# Swapping side chains on a minibinder for holo-[acyl-carrier-protein] synthase

Bacterial holo-[acyl-carrier-protein] synthase attaches the phosphopantetheine arm that acyl carrier protein uses in fatty acid synthesis. The site in question is a stretch of its beta strands and their neighboring loops.

Target sequence: MSETIERTYPITEGPTPILPSLGIDMVEVDRISKHLRDDHFLNRIFTENERYECEGRAKPEECFAARWAAKEAMAKALGTGIGKYLNFKDVEVINIPGKGPCIRMHGHFAQFPMLTKLSLTHTRTTGAAVVMVFPGSDDER

The binder has 63 residues and lays two helices against this site.

Starting binder: MKKLSKDQKKWLRIGATLLSDKQEELERSGKSSPELDRVIEAMKNEIEQVLEESDDDDDDDDQ

Predicted structure:
């Protein structure tokens, strides 16, 4: 039997995001092209869902570069960088039908209500992303 | 159809300003690129379209 505990203490267990914020970054496709057959490399950076999405494309390295740029941009927006409180997989790019790519947060920052906006693009050489993060609220209307 | 809250409109307007400021900063520092411009402009356009729908400004319609 296990006890599931909400670890959402109010606030004091690590950094709190300062919002609204913005992050922007680029990742060279060649940094990923060298590792397309390296499961350890890819699994450290990308979730299973992200790998499934990208590996089904004609140019998976471009897909990965844009998603890596999105993760870096989110890390910049949160102000922590990738490290103790934010892993690459804590920033997951998902595709929502009808909306395109969005960010789903995991880990430490998932506890804070945040509204994120993501724009990403890629060329044969570069993935780029911008992320804005706003305070989340009840947006039922 | 959902309506933007007062707070959401405030955040989106602040966001549009932040994007424009970042774009100018990148240009003046020589760090801009077509890819960065593309993602910034796409997000600015999305924000402007959403705000215009909420503020009853002309977005696609010159009525």
């Amino acid at each position: 039997m296990s006890e599931t505990i909400e670890r959402t203490y109010p606030i004091t267990e690590g950094p709190t995001p300062i919002l609204p914020s913005l992050g922007i970054d680029m990742v060279e496709v060649d940094r990923i092209s060298k590792h397309l057959r390296d499961d350890h490399f890819l699994n450290r950076i990308f979730t299973e869902n992200e790998r499934y999405e990208c590996e089904g494309r004609a140019k998976p390295e471009e897909c990965f570069a844009a998603r890596w740029a999105a993760k870096e941009a989110m890390a910049k927006a949160l102000g922590t960088g990738i490290g103790k409180y934010l892993n690459f997989k804590d920033v997951e790019v998902i595709n929502i039908p009808g909306k395109g790519p969005c960010i789903r947060m995991h880990g430490h920052f998932a506890q804070f209500p945040m509204l994120t906006k993501l724009s990403l693009t890629h060329t044969r050489t570069t993935g780029a992303a911008v992320v804005m993060v706003f305070p989340g609220s009840d947006d039922e209307r | 159809m959902k309506k933007l809250s007062k707070d959401q409109k405030k955040w989106l307007r602040i966001g549009a300003t932040l994007l424009s400021d970042k774009q100018e900063e990148l240009e003046r520092s020589g760090k801009s690129s077509p890819e960065l411009d593309r993602v910034i402009e796409a997000m600015k356009n999305e924000i402007e379209q959403v705000l215009e729908e909420s503020d009853d400004d002309d977005d696609d319609d010159d009525q």

Nothing here is measured in the lab: structures and binding effects are all computational predictions. Each variant makes its swaps on the incumbent, the best binder so far, and is compared with it.

## D7L and W11S

In the binder's first helix, Asp7 has no lasting contact, while Trp11 rests on target Pro20, Phe134 and Pro135. Do D7L and W11S tighten or loosen the modelled complex?

They tighten it, and this variant becomes the incumbent. Ser11 only grazes those residues, but binder Ile14 and Leu18 now reach target Pro20, while binder Leu19 leaves target Leu22. Removing the bulky ring may let the helix settle differently, though neither swap can take sole credit.

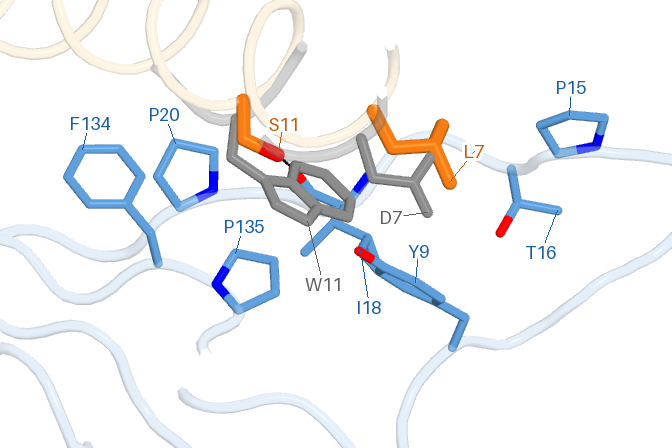
W11S and D7L near target Pro20, Phe134 and Pro135, with the old binder laid onto the new pose, old side chains gray, new ones orange and target residues blue. The close-ups each come from a single predicted structure, whose polar contacts are dashed; the description keeps to bonds found in a majority of the models.

## E35R and M43T

In the second helix, Glu35 touches target Thr123 and Thr126, and Met43 spans target Lys117, Leu118, Ser119, Val130 and Met132. Is it fair to claim that E35R with M43T makes a better binder?

No, it is predicted to bind far worse. No reliable pose emerges, so contacts cannot tell us whether the charge reversal or the shorter side chain matters more.

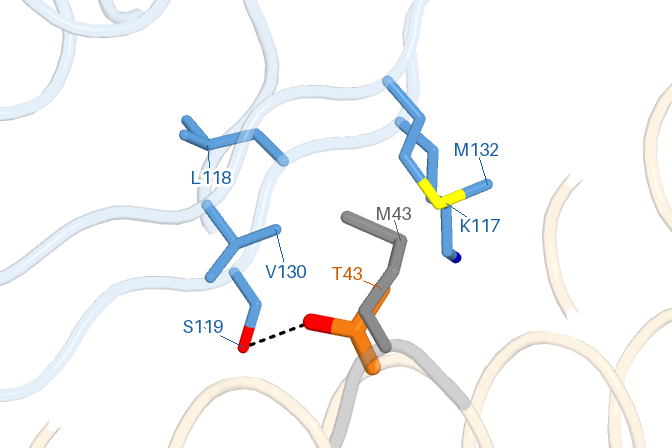
M43T beside target Lys117, Ser119, Val130 and Met132.

## L7F and L36V

Binder Leu7 has no steady partner, and Leu36, in the second helix, sits against target Ile24 and Met26. What's the likely effect of L7F with L36V?

Likely a large loss in binding. Phe7 reaches target Pro135 and Val36 keeps leucine's partners, but binder Leu18 loses target Pro20. The shorter valine may fill its hydrophobic patch less well, or the new ring may shift the first helix.

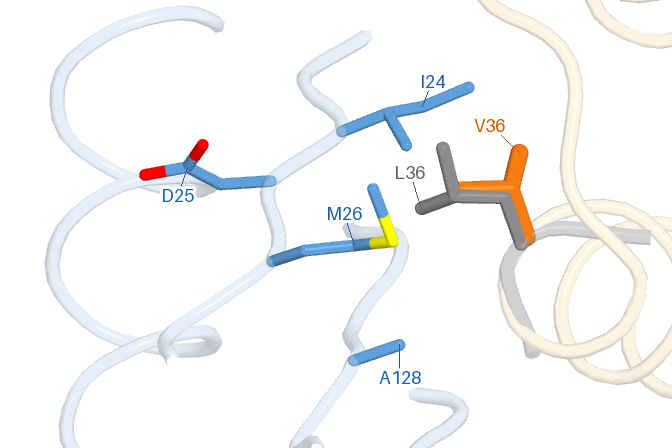
L36V beside target Ile24 and Met26.

## S11F and G15W

Ser11 and Gly15, a turn apart in the first helix, both brush target Pro20 and Phe134. Is there any binding penalty from S11F with G15W?

Yes, a heavy predicted one, and the binder cannot be placed with confidence. The added rings plausibly crowd a face of the helix that runs close to the target.

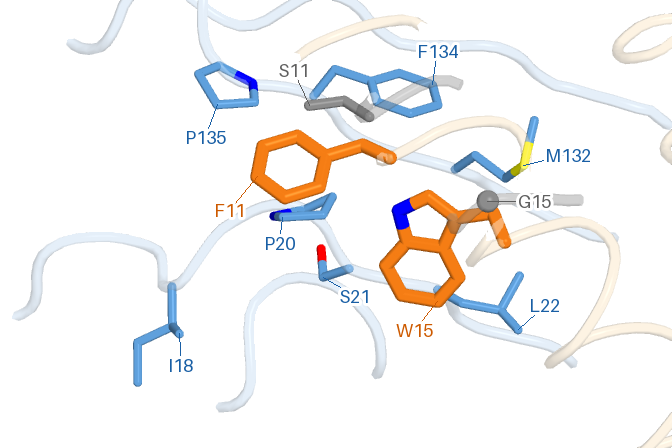
G15W and S11F near target Pro20, Met132, Phe134 and Pro135.

## I14H and V39M

Ile14, in the first helix, touches target Pro20. Val39, in the second, nestles against target Ser119 to Thr121 and Ala128 to Val130, with a backbone hydrogen bond to that serine. Would you keep the I14H and V39M variant or drop it?

Drop it, since predicted binding suffers badly. Both new residues keep the old packing partners, but the hydrogen bond disappears and binder Glu35 loses target Thr126. The longer methionine may prop the helix away from the strands, though this pair alone cannot show that.

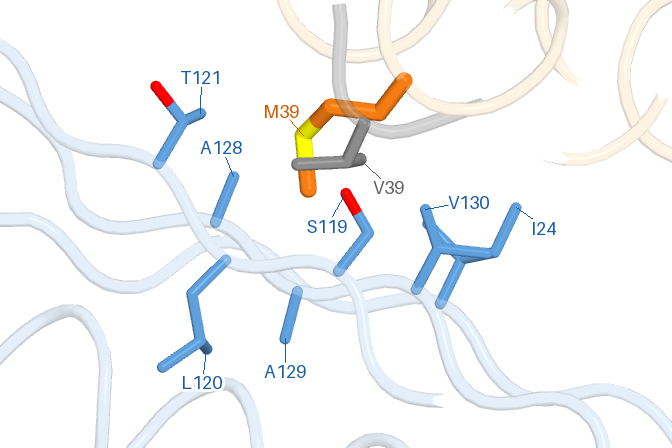
V39M among target Ser119, Thr121, Ala128 and Val130.

## M43I

Binder Met43 bridges the target strands that carry Ser119 and Met132. What is the expected effect of M43I alone?

It is expected to diminish binding greatly, leaving no dependable pose. Isoleucine is also hydrophobic, so the position seems to need methionine's reach or its flexible, unbranched shape.

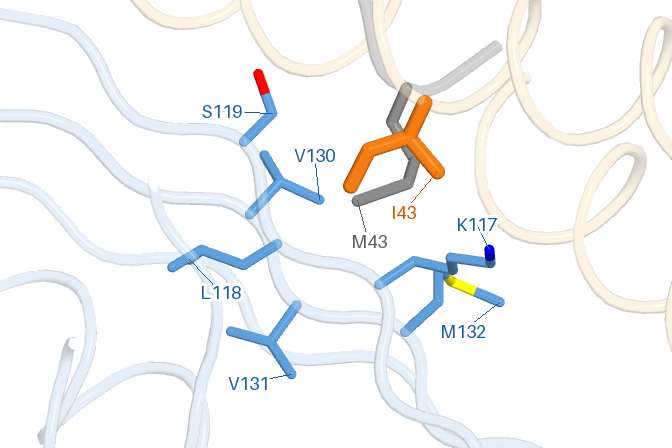
M43I beside target Lys117, Ser119, Val130 and Met132.

## I14H

Binder Ile14 leans on Pro20 in a target loop. In the model, does I14H by itself tighten or loosen the complex?

Neither: the model rates it about the same, and the incumbent stays. His14 still meets target Pro20, and binder Leu18 gains target Met132. A ring apparently serves here too, which points to V39M as the cause of the earlier loss.

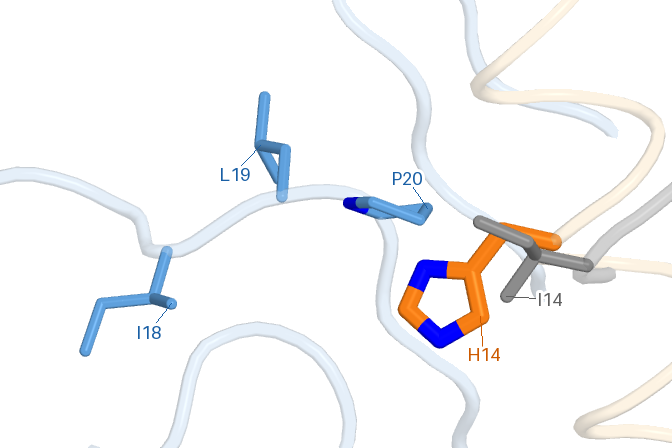
I14H near target Ile18, Leu19 and Pro20.

## G15N

Binder Gly15 lies just within reach of target Pro20, Met132 and Phe134. Would you agree that G15N makes a better binder?

The prediction disagrees: it binds far worse, with no trustworthy placement. Together with the variant carrying G15W, this suggests that there is little room for a side chain here.

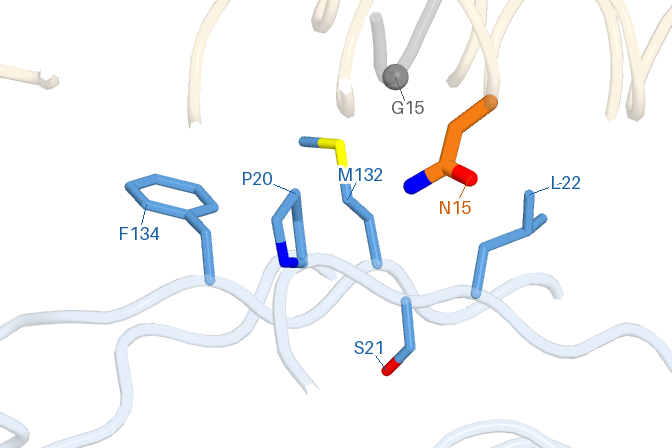
G15N near target Pro20, Met132 and Phe134.

## L19F

Leu19, in the first helix, presses on target Met132. What is L19F likely to do?

It likely causes a steep loss in binding, and the model finds no convincing pose. A rigid aromatic ring may be too broad for the space that leucine occupies.

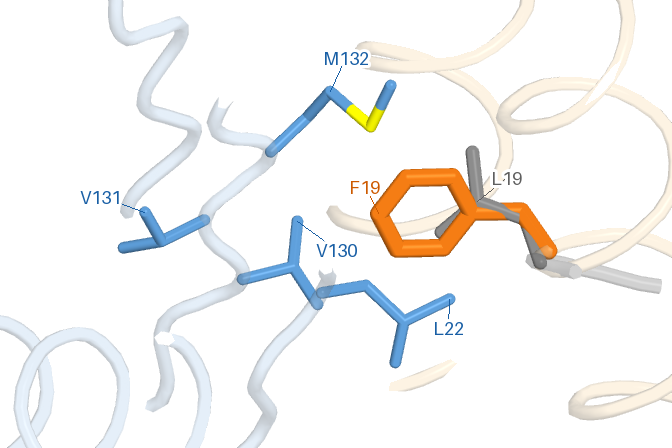
L19F beside target Leu22, Val130 and Met132.

## L18M and S33T

Leu18, in the first helix, contacts target Pro20, while Ser33, in the binder's connecting loop, contacts target Met26. Do L18M and S33T carry a penalty?

None: they bring a predicted bonus, and both join the incumbent. Met18 covers target Pro20, Ser21 and Met132, and Thr33 stays on target Met26. Binder Glu35 now touches target Thr121 and binder Arg38 hydrogen bonds to it, although binder Val39 loses target Ala128. Methionine's reach and threonine's extra methyl group could each contribute.

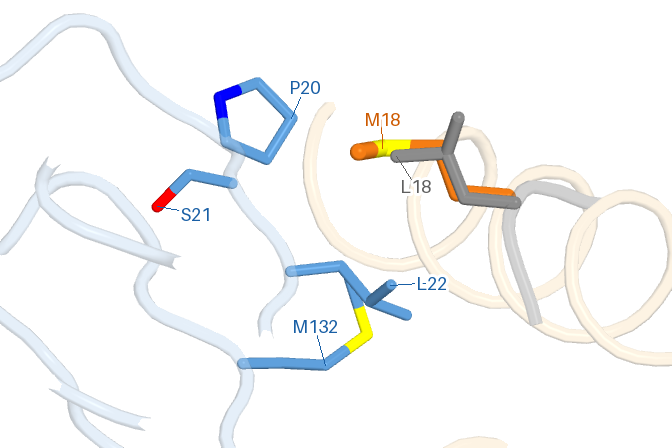
L18M beside target Pro20, Ser21, Leu22 and Met132.

## S11F and K22L

In the first helix, Ser11 now sits on target Pro20 and Pro135, and Lys22 lies against target Leu22. Should S11F with K22L be kept or dropped?

Dropped, as computed binding falls sharply and the pose becomes uncertain. Both variants with Phe11 have fared poorly, but each carries another swap, so the blame is unresolved.

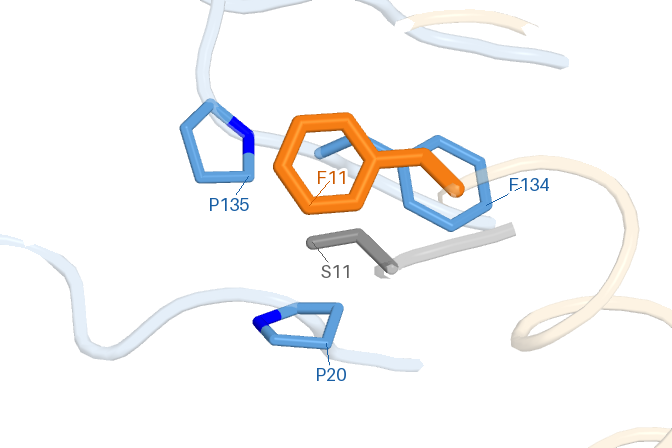
S11F beside target Pro20, Phe134 and Pro135.

## E35R

Binder Glu35 lies among target Thr121, Thr123 and Thr126. What should we expect from E35R alone?

Expect much weaker binding, with no well-defined complex. This polar patch may suit glutamate's compact carboxylate better than arginine's long, positively charged side chain.

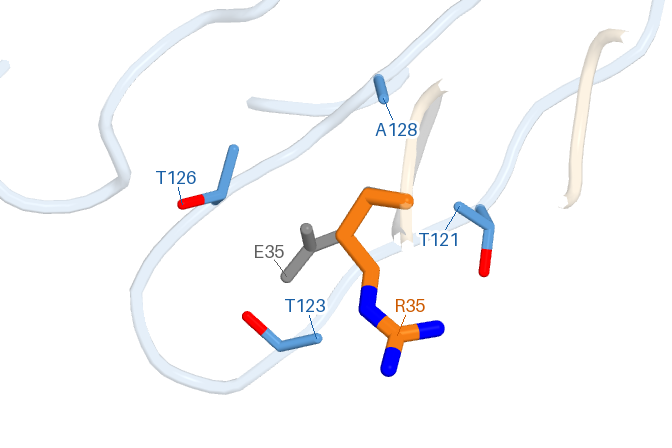
E35R near target Thr121, Thr123 and Thr126.

## S11W and R38A

Binder Ser11 touches target Pro20 and Pro135, and Arg38, in the second helix, hydrogen bonds to target Thr121. Is the modelled complex tighter or looser with S11W and R38A?

It is about unchanged, so neither swap is kept. Trp11 adds target Phe134, but binder Leu7 and Ile14 lose target Pro135 and Pro20, respectively. Ala38 makes no steady contact, while binder Glu35 gains a hydrogen bond to target Thr123. Gains and losses may cancel, and position 11 evidently can hold a large residue.

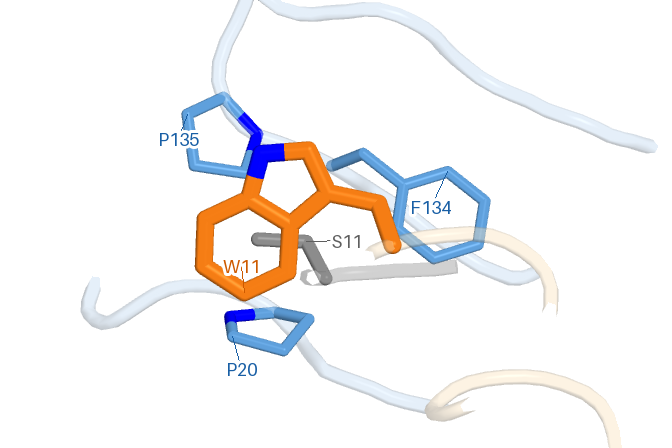
S11W beside target Pro20, Phe134 and Pro135.

## K2S and L19M

Lys2, in the binder's opening loop, touches target Glu140, and binder Leu19 touches target Met132. Does the claim that K2S with L19M improves binding hold up?

No, predicted binding is worse. Met19 spreads onto target Leu22 and Val130, but Ser2 has no steady partner, and binder Glu35 and Arg38 both lose target Thr121. The extra packing may not repay those losses, which include a favorable pairing of charges.

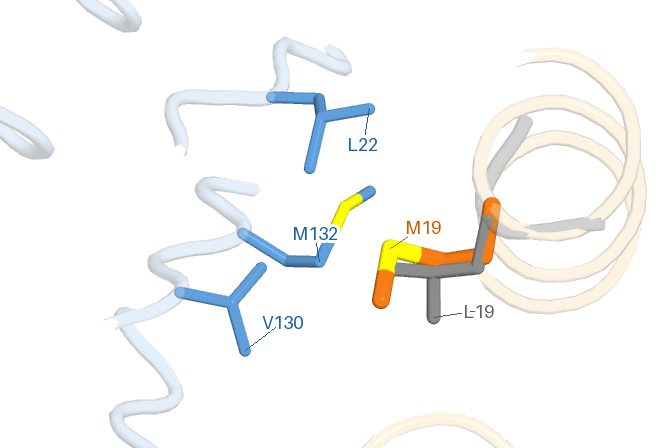
L19M beside target Leu22, Val130 and Met132.

## M43T

Binder Met43 still stretches from target Lys117, Leu118 and Ser119 across to Val130 and Met132. What's the likely result of M43T alone?

Likely a major loss in binding. Thr43 hydrogen bonds to target Ser119 and keeps target Val130 and Met132, but gives up the remaining packing. Binder Met18, Glu35 and Arg38 also shed contacts. As with isoleucine, a shorter, branched residue seems unable to replace methionine, even with a hydrogen bond to offer.

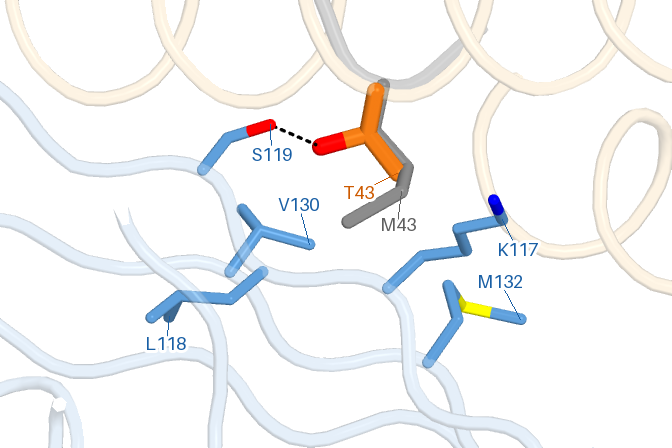
M43T among target Lys117, Leu118, Ser119, Val130 and Met132.

## L12M

Leu12, in the first helix, rests against target Phe134. Does L12M cost any binding?

No, the model gives it a bonus, and this variant becomes the incumbent. Met12 touches the same target residue, so the contacts do not explain the gain. Its flexible, sulfur-containing chain may simply fit the aromatic ring better.

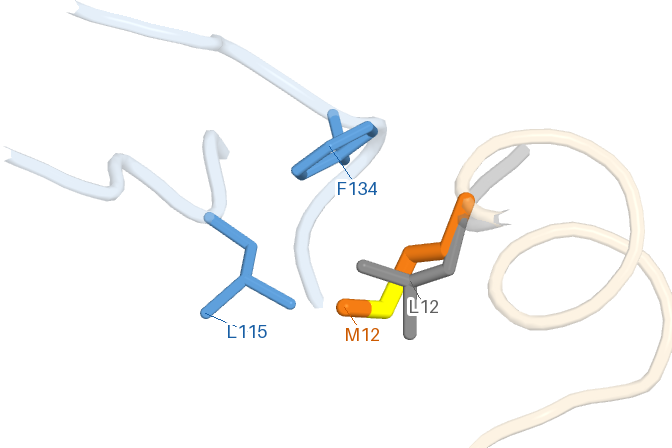
L12M beside target Leu115 and Phe134.

## S11M and V39Q

Binder Ser11 now contacts target Phe134 and Pro135, while binder Val39 sits on the strands around target Ser119 and Val130. Is S11M with V39Q worth keeping?

No, predicted binding suffers greatly, and no pose is credible. Glutamine puts a longer, polar group where valine fits closely, making it the likelier culprit, though the swaps are not tested separately.

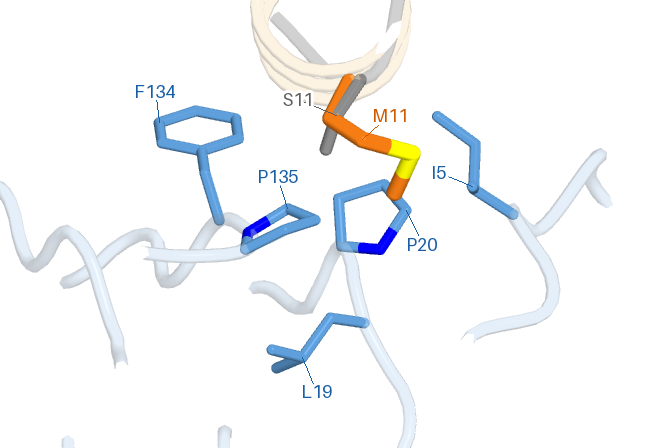
S11M near target Pro20, Phe134 and Pro135, with the variant laid onto the earlier design's pose.

## L7T and M18R

Binder Leu7 touches target Ile5 and Pro135, and binder Met18 runs along target Pro20, Ser21 and Leu22. What effect is expected from L7T with M18R?

Essentially none is expected, and the incumbent stands. Thr7 loses leucine's contacts, but Arg18 hydrogen bonds to the backbone of target Pro20, and binder Glu35 to target Thr123. The polar gains may offset the lost packing.

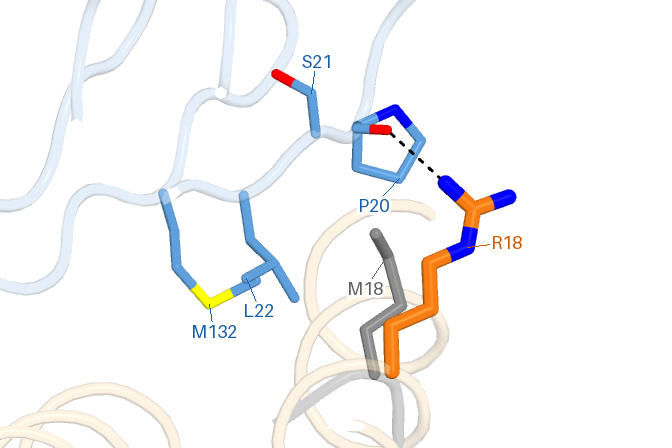
M18R beside target Pro20, Ser21 and Leu22.

## The design with D7L, W11S, L12M, L18M and S33T

The best design carries these five swaps. It is predicted to bind far better than the starting binder, and its interface is modelled with confidence.

Final binder: MKKLSKLQKKSMRIGATMLSDKQEELERSGKSTPELDRVIEAMKNEIEQVLEESDDDDDDDDQ

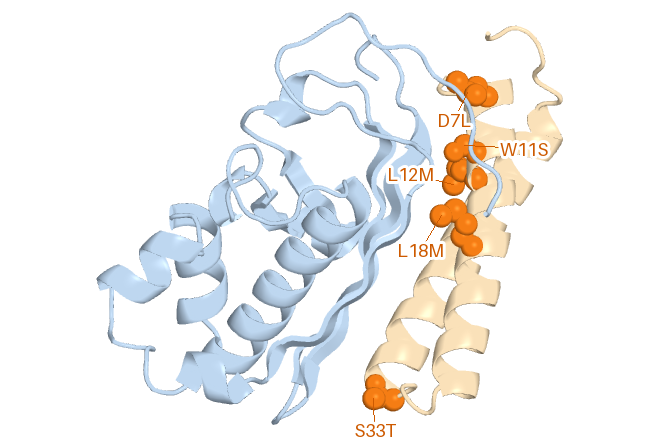
The whole final complex, with the target pale blue, the binder pale orange and side chains that differ from the start as orange spheres.

## What this target wants from a binder

The predictions favor a closely fitted hydrophobic face on the second helix. Binder position 43 wants long, unbranched methionine across the target strands, and position 39 appears to want compact valine near target Ser119. Binder Leu36 and Ile40 cover target Ile24. Acidic residues flank this core, with binder Glu35 among the target's threonines and binder Glu46 in a salt bridge with target Lys117, although positions 40 and 46 are never varied.

On the first helix, the predictions favor glycine at 15, leucine at 19 against target Met132, and methionine at 12 against target Phe134. Binder Leu7 with Ser11, and Met18 with the loop's Thr33, help as pairs. Positions 7, 11, 14 and 18 look more adaptable, as each takes different chemistry in a variant with about equal predicted binding.

The swaps to avoid, by these predictions, are those that put a shorter, branched residue at 43, arginine at 35, added bulk at 15, an aromatic ring at 19 or, probably, a longer side chain at 39. At the center of this site, matching the shape seems to matter more than adding a contact or a hydrogen bond.